The target is a YokE-like PH domain-containing protein from Nocardioides: MSRGPTAADVLADCAPYLDGETELLAFVVGRALNDRLLYVVTPRAVHVIRLGSGLGGRLRPKEQLGSWPRGEVEVEDGIASVRVGPHRAKVRLSDRGQAAEVARLAATPG

The starting binder is a nanobody: QVQLQESGGGLVQAGGSLRLSCAASGSISSIYAMGWYRQAPGKEREFVAGIFRGGSTNYADSVKGRFTISRDNDTVYLQMNSLKPEDTAVYYCAALRQYPGSTYRAAYYWGQGTQVTVSS

Modelled complex:
């Protein structure tokens, strides 16, 4: 059986989308209506990255939808969801802890 | 914490081959993935190829079928065949470390880069 993509699987090629930061404090992948979104918190900022399929079918980073200094963006977490600014996604229940940590750190100034 | 040393760059004619090496040292037991990025003058650094701890691989579409990433212990290789002038760039080894004892902390580590120049 296969699982859906995990944040760790996608992180291997996301470095260019993190504004030069190299330390990742928390991260989670979620599902929005037509997209998969990767949320990454670094020491200075929270980043939202749109994921899409490459030619080989593996999920790949496509664009940075937004980046905000930590504590300077509206953040919500739900039972199985997370929102950073205008970008909300549902997360798997097994990823609730990741989503909560993203929300907590994104809401806290760095 | 993690040190990466690239080697194997150089000048080669179009259609030729090169093999890059990247030796990792330091806190390597927690490395989740290693791979290669490249940066041409005036362009953003882009992903080239990666290999996960479990052995699975991932390639940029522009190099798929021409480049092969492999690992032997703590050294990662990039075999580059059918090289084109547009492959000219500084190639950087990268490692993604997932911190032990942390739920979801990770970090990228970079080598200093090795120049690959493909002449036409």
């Amino acid at each position: 059986m296969s699982r859906g993509p995990t944040a760790a699987d996608v992180l291997a090629d996301c470095a260019p989308y993190l504004d030069g930061e190299t330390e990742l404090l928390a991260f989670v992948v979620g599902r929005a209506l037509n997209d998969r979104l990767l949320y990454v918190v670094t020491p200075r900022a929270v980043h939202v990255i749109r994921l899409g399929s490459g030619l080989g079918g593996r999920l790949r980073p496509k664009e940075q939808l937004g980046s905000w200094p930590r504590g300077e963006v509206e953040v919500e977490d739900g039972i199985a969801s997370v929102r950073v600014g205008p970008h909300r996604a549902k997360v798997r229940l097994s990823d609730r802890g990741q989503a909560a940590e993203v929300a907590r750190l994104a809401a806290t100034p760095g | 914490q993690v040190q990466l040393q690239e080697s194997g760059g150089g000048l080669v004619q179009a259609g030729g081959s090169l093999r890059l090496s990247c030796a990792a040292s330091g806190s390597i037991s927690s490395i989740y993935a290693m791979g290669w990025y490249r940066q041409a003058p005036g362009k953003e650094r882009e992903f080239v190829a990666g290999i996960f701890r479990g052995g699975s691989t991932n390639y940029a579409d522009s190099v798929k079928g021409r480049f092969t990433i492999s690992r032997d212990n703590d050294t990662v290789y990039l075999q580059m065949n059918s090289l084109k002038p547009e492959d000219t760039a500084v190639y950087y080894c990268a490692a993604l470390r997932q911190y032990p004892g942390s739920t979801y902390r990770a970090a990228y580590y970079w080598g200093q880069g090795t120049q690959v120049t493909v002449s036409s």

The site spans the target's helical Ala8 to Ala12, the loop residues that follow, and strand residues Glu23 to Phe27, with Arg58, Arg60 and Gln98 also in reach. Numbering runs sequentially along each chain, without an antibody scheme. Every structure and every effect on binding here comes from computation, not experiment.

Each variant carries substitutions in the nanobody and is compared with the incumbent, the best design so far.

## Tyr59Trp

Tyr59, in CDR2, hydrogen-bonds through its backbone to the target's Arg60. With Tyr59Trp, predicted binding improves over the starting design, and the variant becomes the incumbent. Tryptophan keeps the same backbone bond, so the contacts leave the gain unexplained.

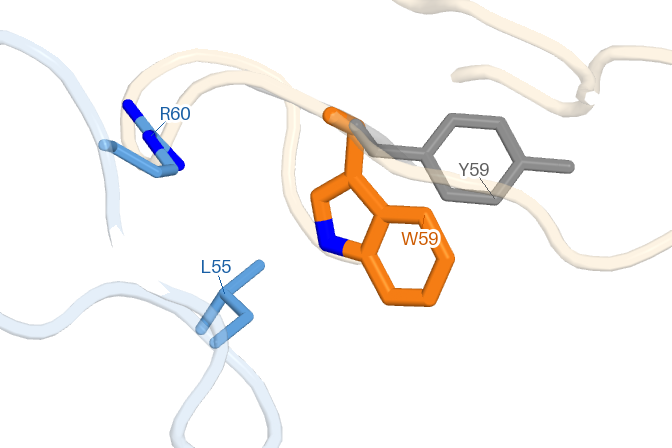
Tyr59Trp beside the target's Leu55 and Arg60, with the old side chain gray, the new one orange and target residues blue. These views use one predicted model apiece and draw its polar contacts as dashes; the text goes by what most predictions agree on, which may be fewer bonds.

## Tyr99Leu

Tyr99, in CDR3, just grazes the target's Glu23. Predicted affinity for Tyr99Leu is compromised, so tyrosine stays. Leucine packs against Glu23, but the binder's Tyr32 loses its hydrogen bond to the target's Asp9. A purely nonpolar side chain may be a poor partner for a carboxylate.

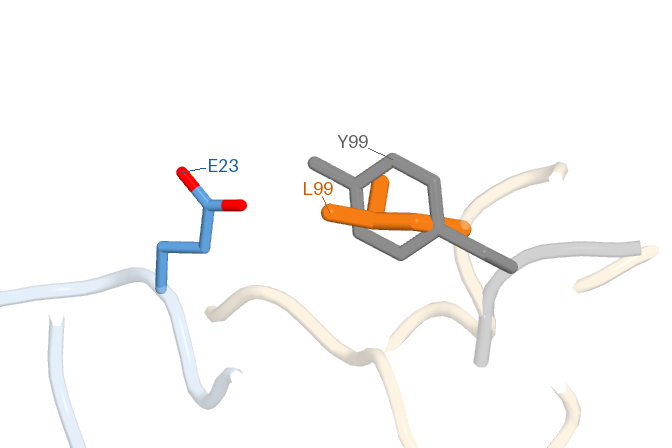
Tyr99Leu next to the target's Glu23.

## Asn58Leu

Asn58, in CDR2, rests against the target's Arg58. Against the incumbent, the Asn58Leu variant loses heavily on predicted affinity and is dropped. It yields no reliable pose, so there are no new contacts to explain the loss.

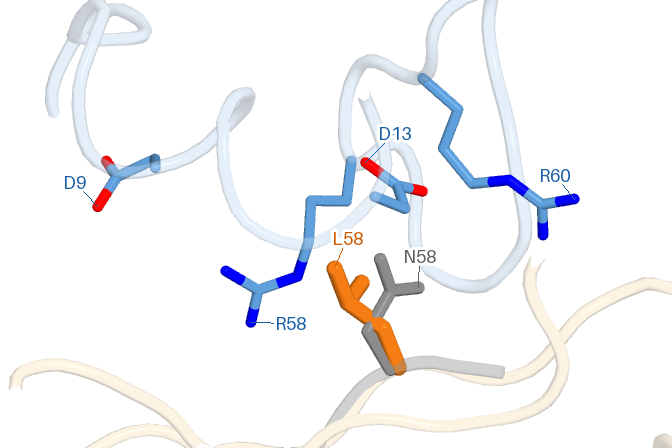
Asn58Leu overlaid on the earlier pose, near the target's Asp9, Asp13, Arg58 and Arg60.

## Phe52Leu and Gln98Phe

Phe52, in CDR2, lies against the target's Asp9, Ala12 and Arg58, while the binder's Gln98, in CDR3, has no stable partner. With both substitutions, modelled binding improves, and the pair is carried forward.

Leu52 retains only Asp9, and the binder's Arg105 leaves the target's Leu25. Phe98, however, reaches the target's Ala8, Leu11 and Phe27. Covering that hydrophobic patch is a plausible source of the gain, though this variant cannot separate the two changes.

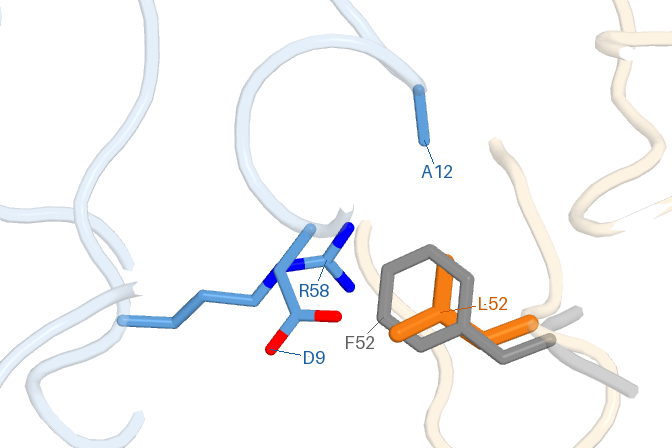
Phe52Leu with the target's Asp9, Ala12 and Arg58.

## Leu96Met

Leu96, in CDR3, packs against the target's Leu11. Expected affinity falls with Leu96Met, and leucine is retained. Methionine still meets Leu11, and the binder's Tyr104 and Arg105 even add contacts. Perhaps the longer, more flexible chain fits this spot less snugly.

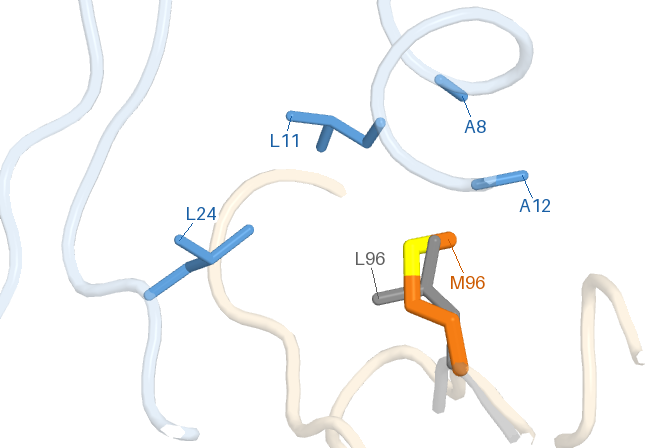
Leu96Met among the target's Ala8, Leu11, Ala12 and Leu24.

## Leu96Ile

Leu96Ile replaces the same Leu11-facing residue with its isomer. This variant loses to the incumbent by a wide margin in predicted affinity. Isoleucine touches the target's Leu11 and Ala12, and other CDR3 residues gain contacts, none of which explains the drop. Together with methionine, it suggests that leucine's shape matters beyond its hydrophobicity.

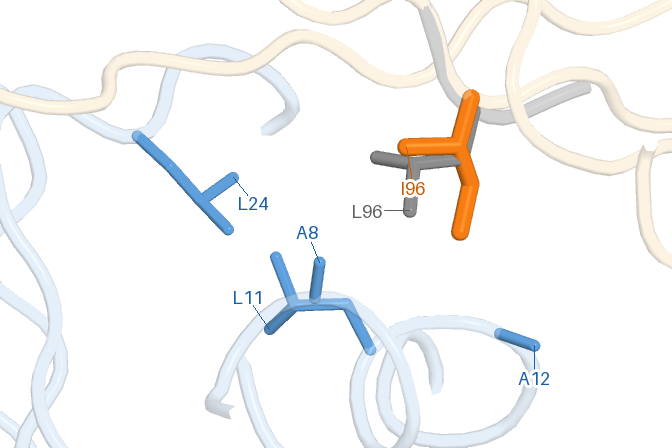
Leu96Ile among the target's Ala8, Leu11, Ala12 and Leu24.

## Tyr32Phe and Ala106Asp

Tyr32, in CDR1, packs on the target's Ala8 and hydrogen-bonds to Asp9. Ala106, in CDR3, sits against the target's Leu24, their backbones hydrogen-bonded. With both substitutions, predicted binding deteriorates sharply, and neither is kept. No dependable pose emerges. Removing the tyrosine hydroxyl or putting a charge beside Leu24 could each be responsible.

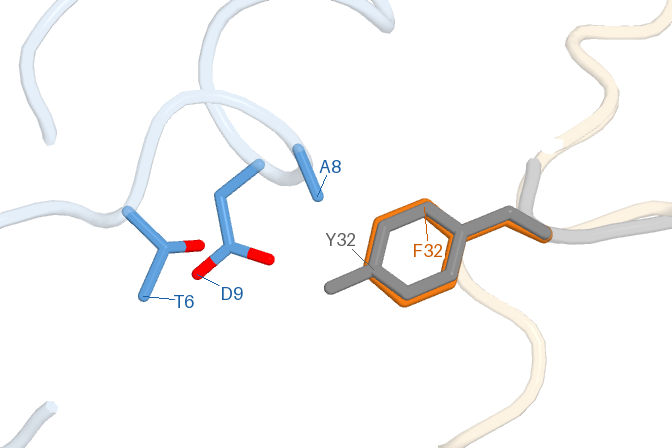
Tyr32Phe overlaid on the earlier pose, with the target's Thr6, Ala8 and Asp9.

## Leu96Phe, Ala106Asn and Tyr108His

Leu96 and Ala106 contact the target's Leu11 and Leu24, respectively. Tyr108, also in CDR3, covers the target's Ala15, Leu18, Thr22 and Leu24, and hydrogen-bonds to the backbones of Leu11 and Thr22. Modelled affinity for the triple variant is badly compromised, and the incumbent stands. The pose is uncertain, but added bulk or polarity could disturb this largely nonpolar core.

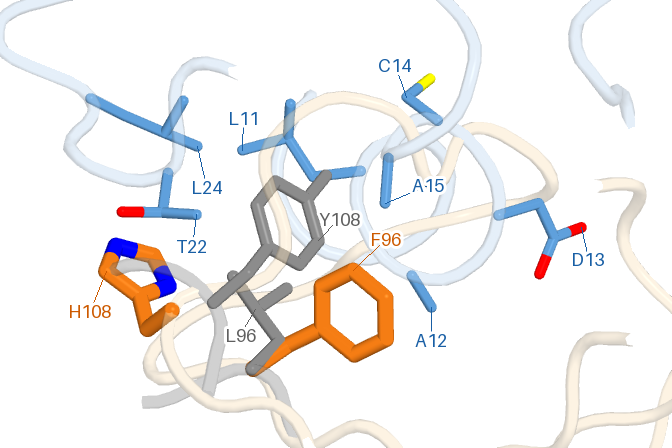
Tyr108His and Leu96Phe overlaid on the earlier pose, near the target's Leu11, Ala15, Thr22 and Leu24.

## Ala107Lys

Ala107, in CDR3, only brushes the target's Thr22 and Glu23. The Ala107Lys variant roughly ties on predicted affinity and is not adopted. Lysine lies against Glu23 without forming a salt bridge. Elsewhere, the binder's Arg105 regains the target's Leu25, while Trp59 and Lys64 lose target contacts, so the changes may cancel.

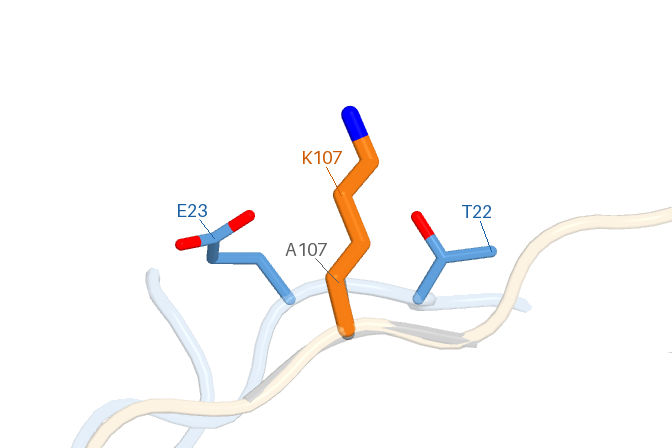
Ala107Lys beside the target's Thr22 and Glu23.

## Ala106Trp

Ala106 holds its backbone against that of the target's Leu24. With Ala106Trp, expected binding deteriorates steeply, so alanine remains. No trustworthy pose is found. Such close backbone pairing probably leaves little room for a larger side chain, which would also fit the variants containing aspartate and asparagine here.

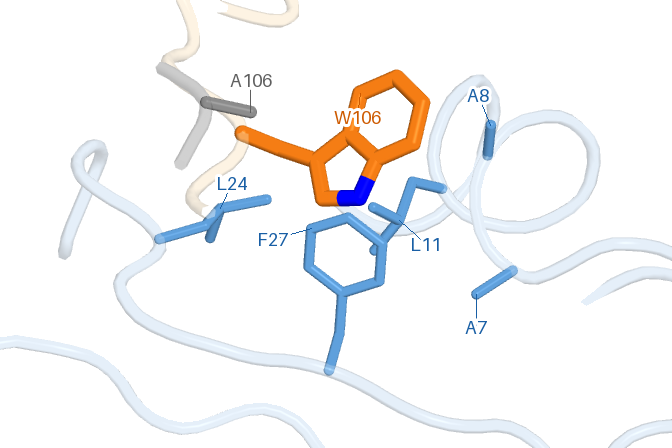
Ala106Trp overlaid on the earlier pose, near the target's Ala8, Leu11, Leu24 and Phe27.

## Leu52Phe

Leu52 touches the target's Asp9, and Leu52Phe restores the original residue. Predicted affinity is essentially unaltered, so leucine stays. The ring recovers the target's Ala12 and Arg58, while the binder's Asn58 loses a hydrogen bond to the target's Asp13. Since either residue serves at 52, the earlier paired gain most likely came from Gln98Phe.

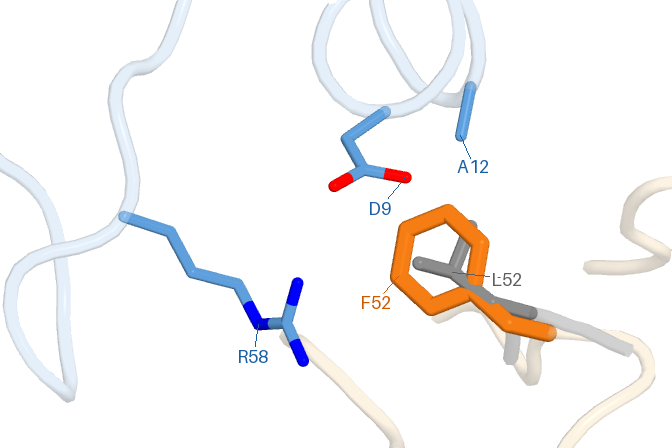
Leu52Phe with the target's Asp9, Ala12 and Arg58.

## Tyr104Ala and Tyr108Arg

Tyr104, in CDR3, leans on the target's Gln98, and Tyr108 fills the patch around the target's Ala15, Leu18 and Leu24. Against the incumbent, this variant loses badly on computed affinity and is discarded. Its pose is unresolved. Alanine removes packing surface and arginine brings charge to a hydrophobic patch, so either could hurt.

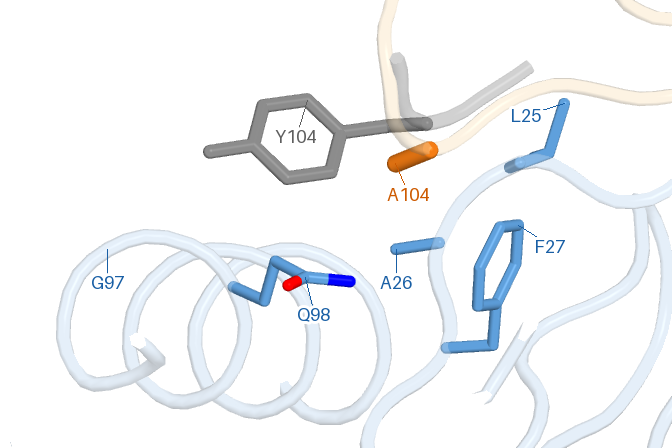
Tyr104Ala overlaid on the earlier pose, near the target's Ala26, Phe27 and Gln98.

## Arg97Ile, Tyr104Pro and Tyr108Asp

Arg97, in CDR3, makes no lasting target contact, while Tyr104 meets the target's Gln98 and Tyr108 its Ala15 patch. With all three replaced, predicted binding falls far below the incumbent's, and none is kept. There is no credible pose. Proline may distort the loop and aspartate would be costly to bury, but their effects cannot be separated from that of Arg97Ile.

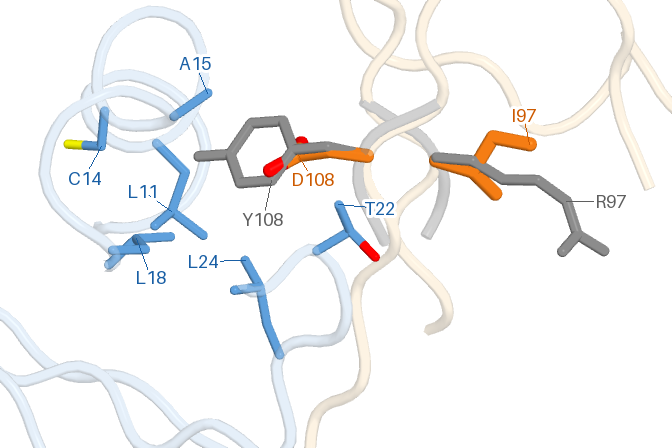
Tyr108Asp and Arg97Ile overlaid on the earlier pose, with the target's Leu11, Ala15, Leu18 and Leu24.

## Tyr32Ser

Tyr32 spans the target's Ala8 and Asp9, packing on one and hydrogen-bonding to the other. Modelled affinity for Tyr32Ser is reduced, and tyrosine stays. Serine makes no consistent target contact: it has a hydroxyl, but apparently lacks the reach to use it.

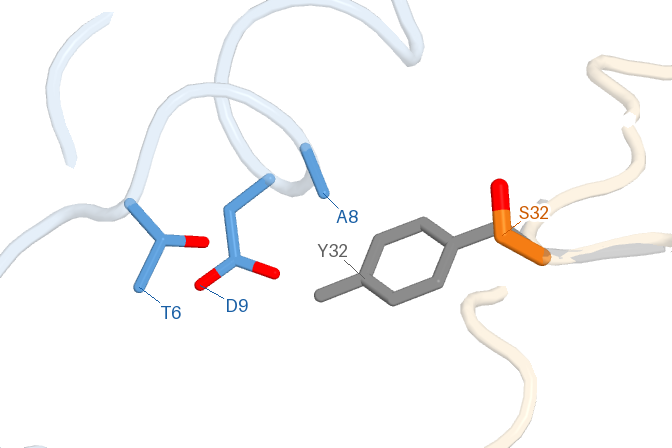
Tyr32Ser near the target's Thr6, Ala8 and Asp9.

## Leu52Asn and Asn58Leu

Leu52 contacts the target's Asp9, while Asn58 hydrogen-bonds to the target's Asp13 and packs on Arg58. The double variant about ties on predicted affinity, leaving the incumbent in place. Asn52 scarcely reaches Asp9, Leu58 lies along the target's Arg58 and Arg60, and the binder's Asp61 loses a salt bridge to Arg60. Gains and losses may offset each other.

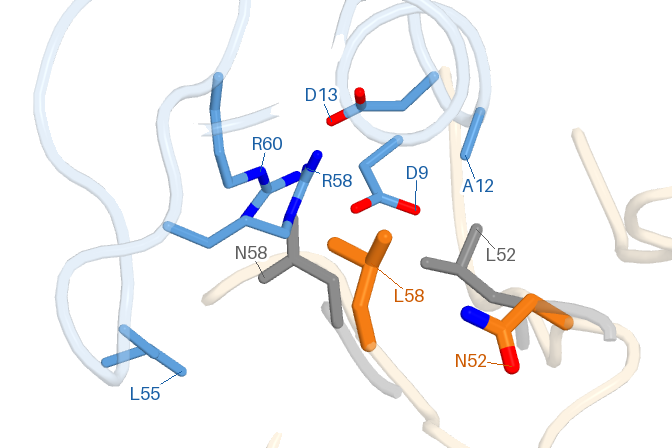
Asn58Leu and Leu52Asn near the target's Asp9, Asp13, Arg58 and Arg60.

## Ala33Ser

Ala33, in CDR1, packs against the target's Ala12. With Ala33Ser, expected binding holds steady, and alanine is kept. Serine only skims Ala12, which suggests that a small side chain here can be polar at little cost.

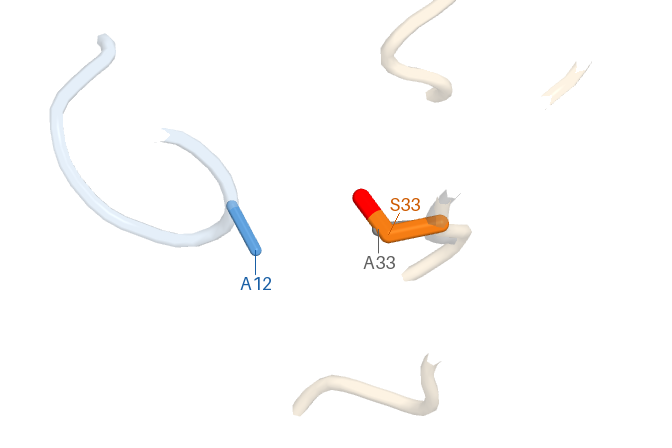
Ala33Ser beside the target's Ala12.

## Asn58Leu with Leu52 and Phe98 in place

The incumbent's Asn58 still hydrogen-bonds to the target's Asp13 and rests on Arg58. Predicted affinity for Asn58Leu alone is improved, making this variant the incumbent.

Leucine gives up the hydrogen bond but packs on both residues, perhaps favoring the nonpolar stem of the arginine. The binder's Tyr104 and Arg105 gain packing, while Ala106 loses some. The same substitution fared far worse before positions 52 and 98 changed, so its value evidently depends on the surrounding sequence. Asn52 probably masked its benefit in the double variant.

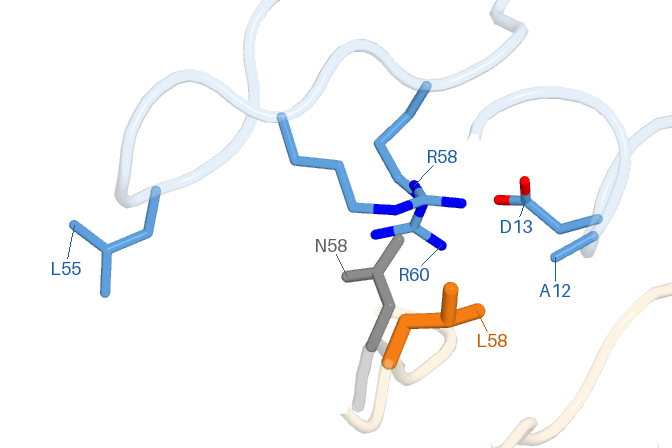
Asn58Leu among the target's Ala12, Asp13, Leu55, Arg58 and Arg60.

## Arg105Asn

Arg105, in CDR3, forms a salt bridge with the target's Glu23 and packs on Leu25. The Arg105Asn variant loses heavily on modelled affinity, so arginine remains. Asparagine keeps no regular contact with the target, probably because it is too short and has no charge to pair with glutamate.

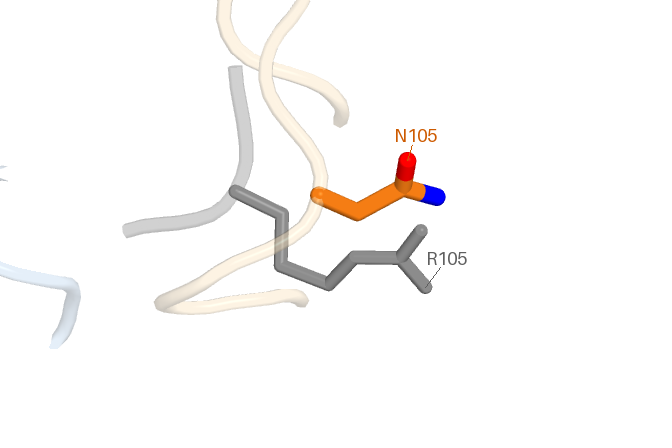
Arg105Asn with the old binder overlaid on the new pose, and no target residue near enough to draw.

## Leu52Ile, Tyr104Ile and Tyr108Phe

Leu52 now only grazes the target's Asp9 and Ala12. Tyr104 packs on the target's Phe27 and Gln98, and Tyr108 covers the Ala15 patch with its two hydrogen bonds. With the three substitutions, predicted binding improves over the incumbent, and all are kept.

Ile52 settles against Asp9 and Ala12, and Ile104 adds the target's Ala26 and Glu101. Phe108 loses the hydrogen bond to the target's Leu11 but keeps the backbone bond to Thr22 and adds Cys14. The binder's Tyr32 also gains a hydrogen bond to the target's Thr6. Better nonpolar packing is a likely reason, though no single substitution can take the credit.

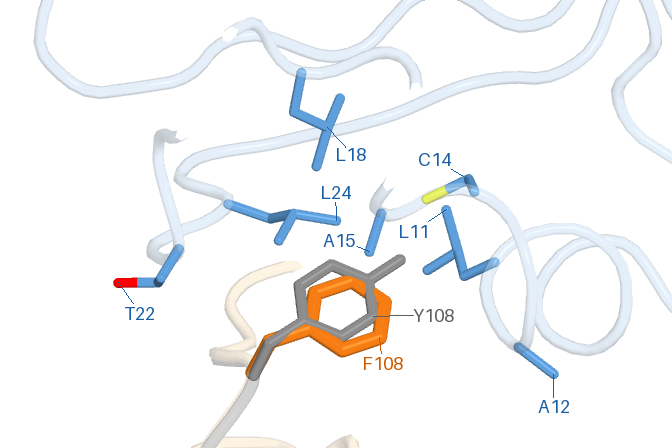
Tyr108Phe with the target's Leu11, Cys14, Ala15, Leu18, Thr22 and Leu24.

## What this target wants

That last variant is the best overall, with a confidently modelled interface and predicted binding far better than the start. It carries Phe52Ile, Asn58Leu, Tyr59Trp, Gln98Phe, Tyr104Ile and Tyr108Phe.

Its sequence is: QVQLQESGGGLVQAGGSLRLSCAASGSISSIYAMGWYRQAPGKEREFVAGIIRGGSTLWADSVKGRFTISRDNDTVYLQMNSLKPEDTAVYYCAALRFYPGSTIRAAFYWGQGTQVTVSS

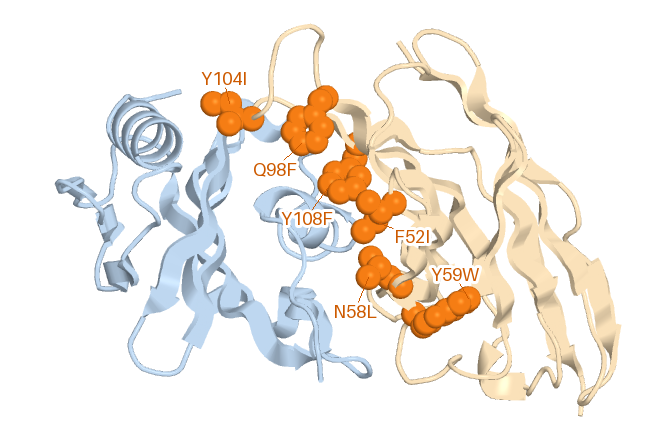
The whole final complex, with the target pale blue, the binder pale orange and the side chains that differ from the start as orange spheres.

The predictions favor a hydrophobic CDR3 core: leucine at 96 against the target's Leu11, phenylalanine at 98 over its Ala8 and Phe27, and a nonpolar ring at 108 on the Ala15, Leu18 and Leu24 patch. Alanine at 106 suits the close backbone pairing with the target's Leu24, and isoleucine fits at 104, although it was tested only alongside other changes.

Around that core, they favor long side chains that reach the target's acids: Tyr32 for Asp9, and Arg105 and Tyr99 for Glu23. In CDR2, position 52 accepts several hydrophobic residues, tryptophan is preferred at 59, and leucine helps at 58 in the right background.

The predictions argue against shortening Tyr32 or Arg105, reshaping Leu96 and enlarging Ala106. Charged or strongly polar residues at 108 also look risky, though that evidence comes only from combined substitutions.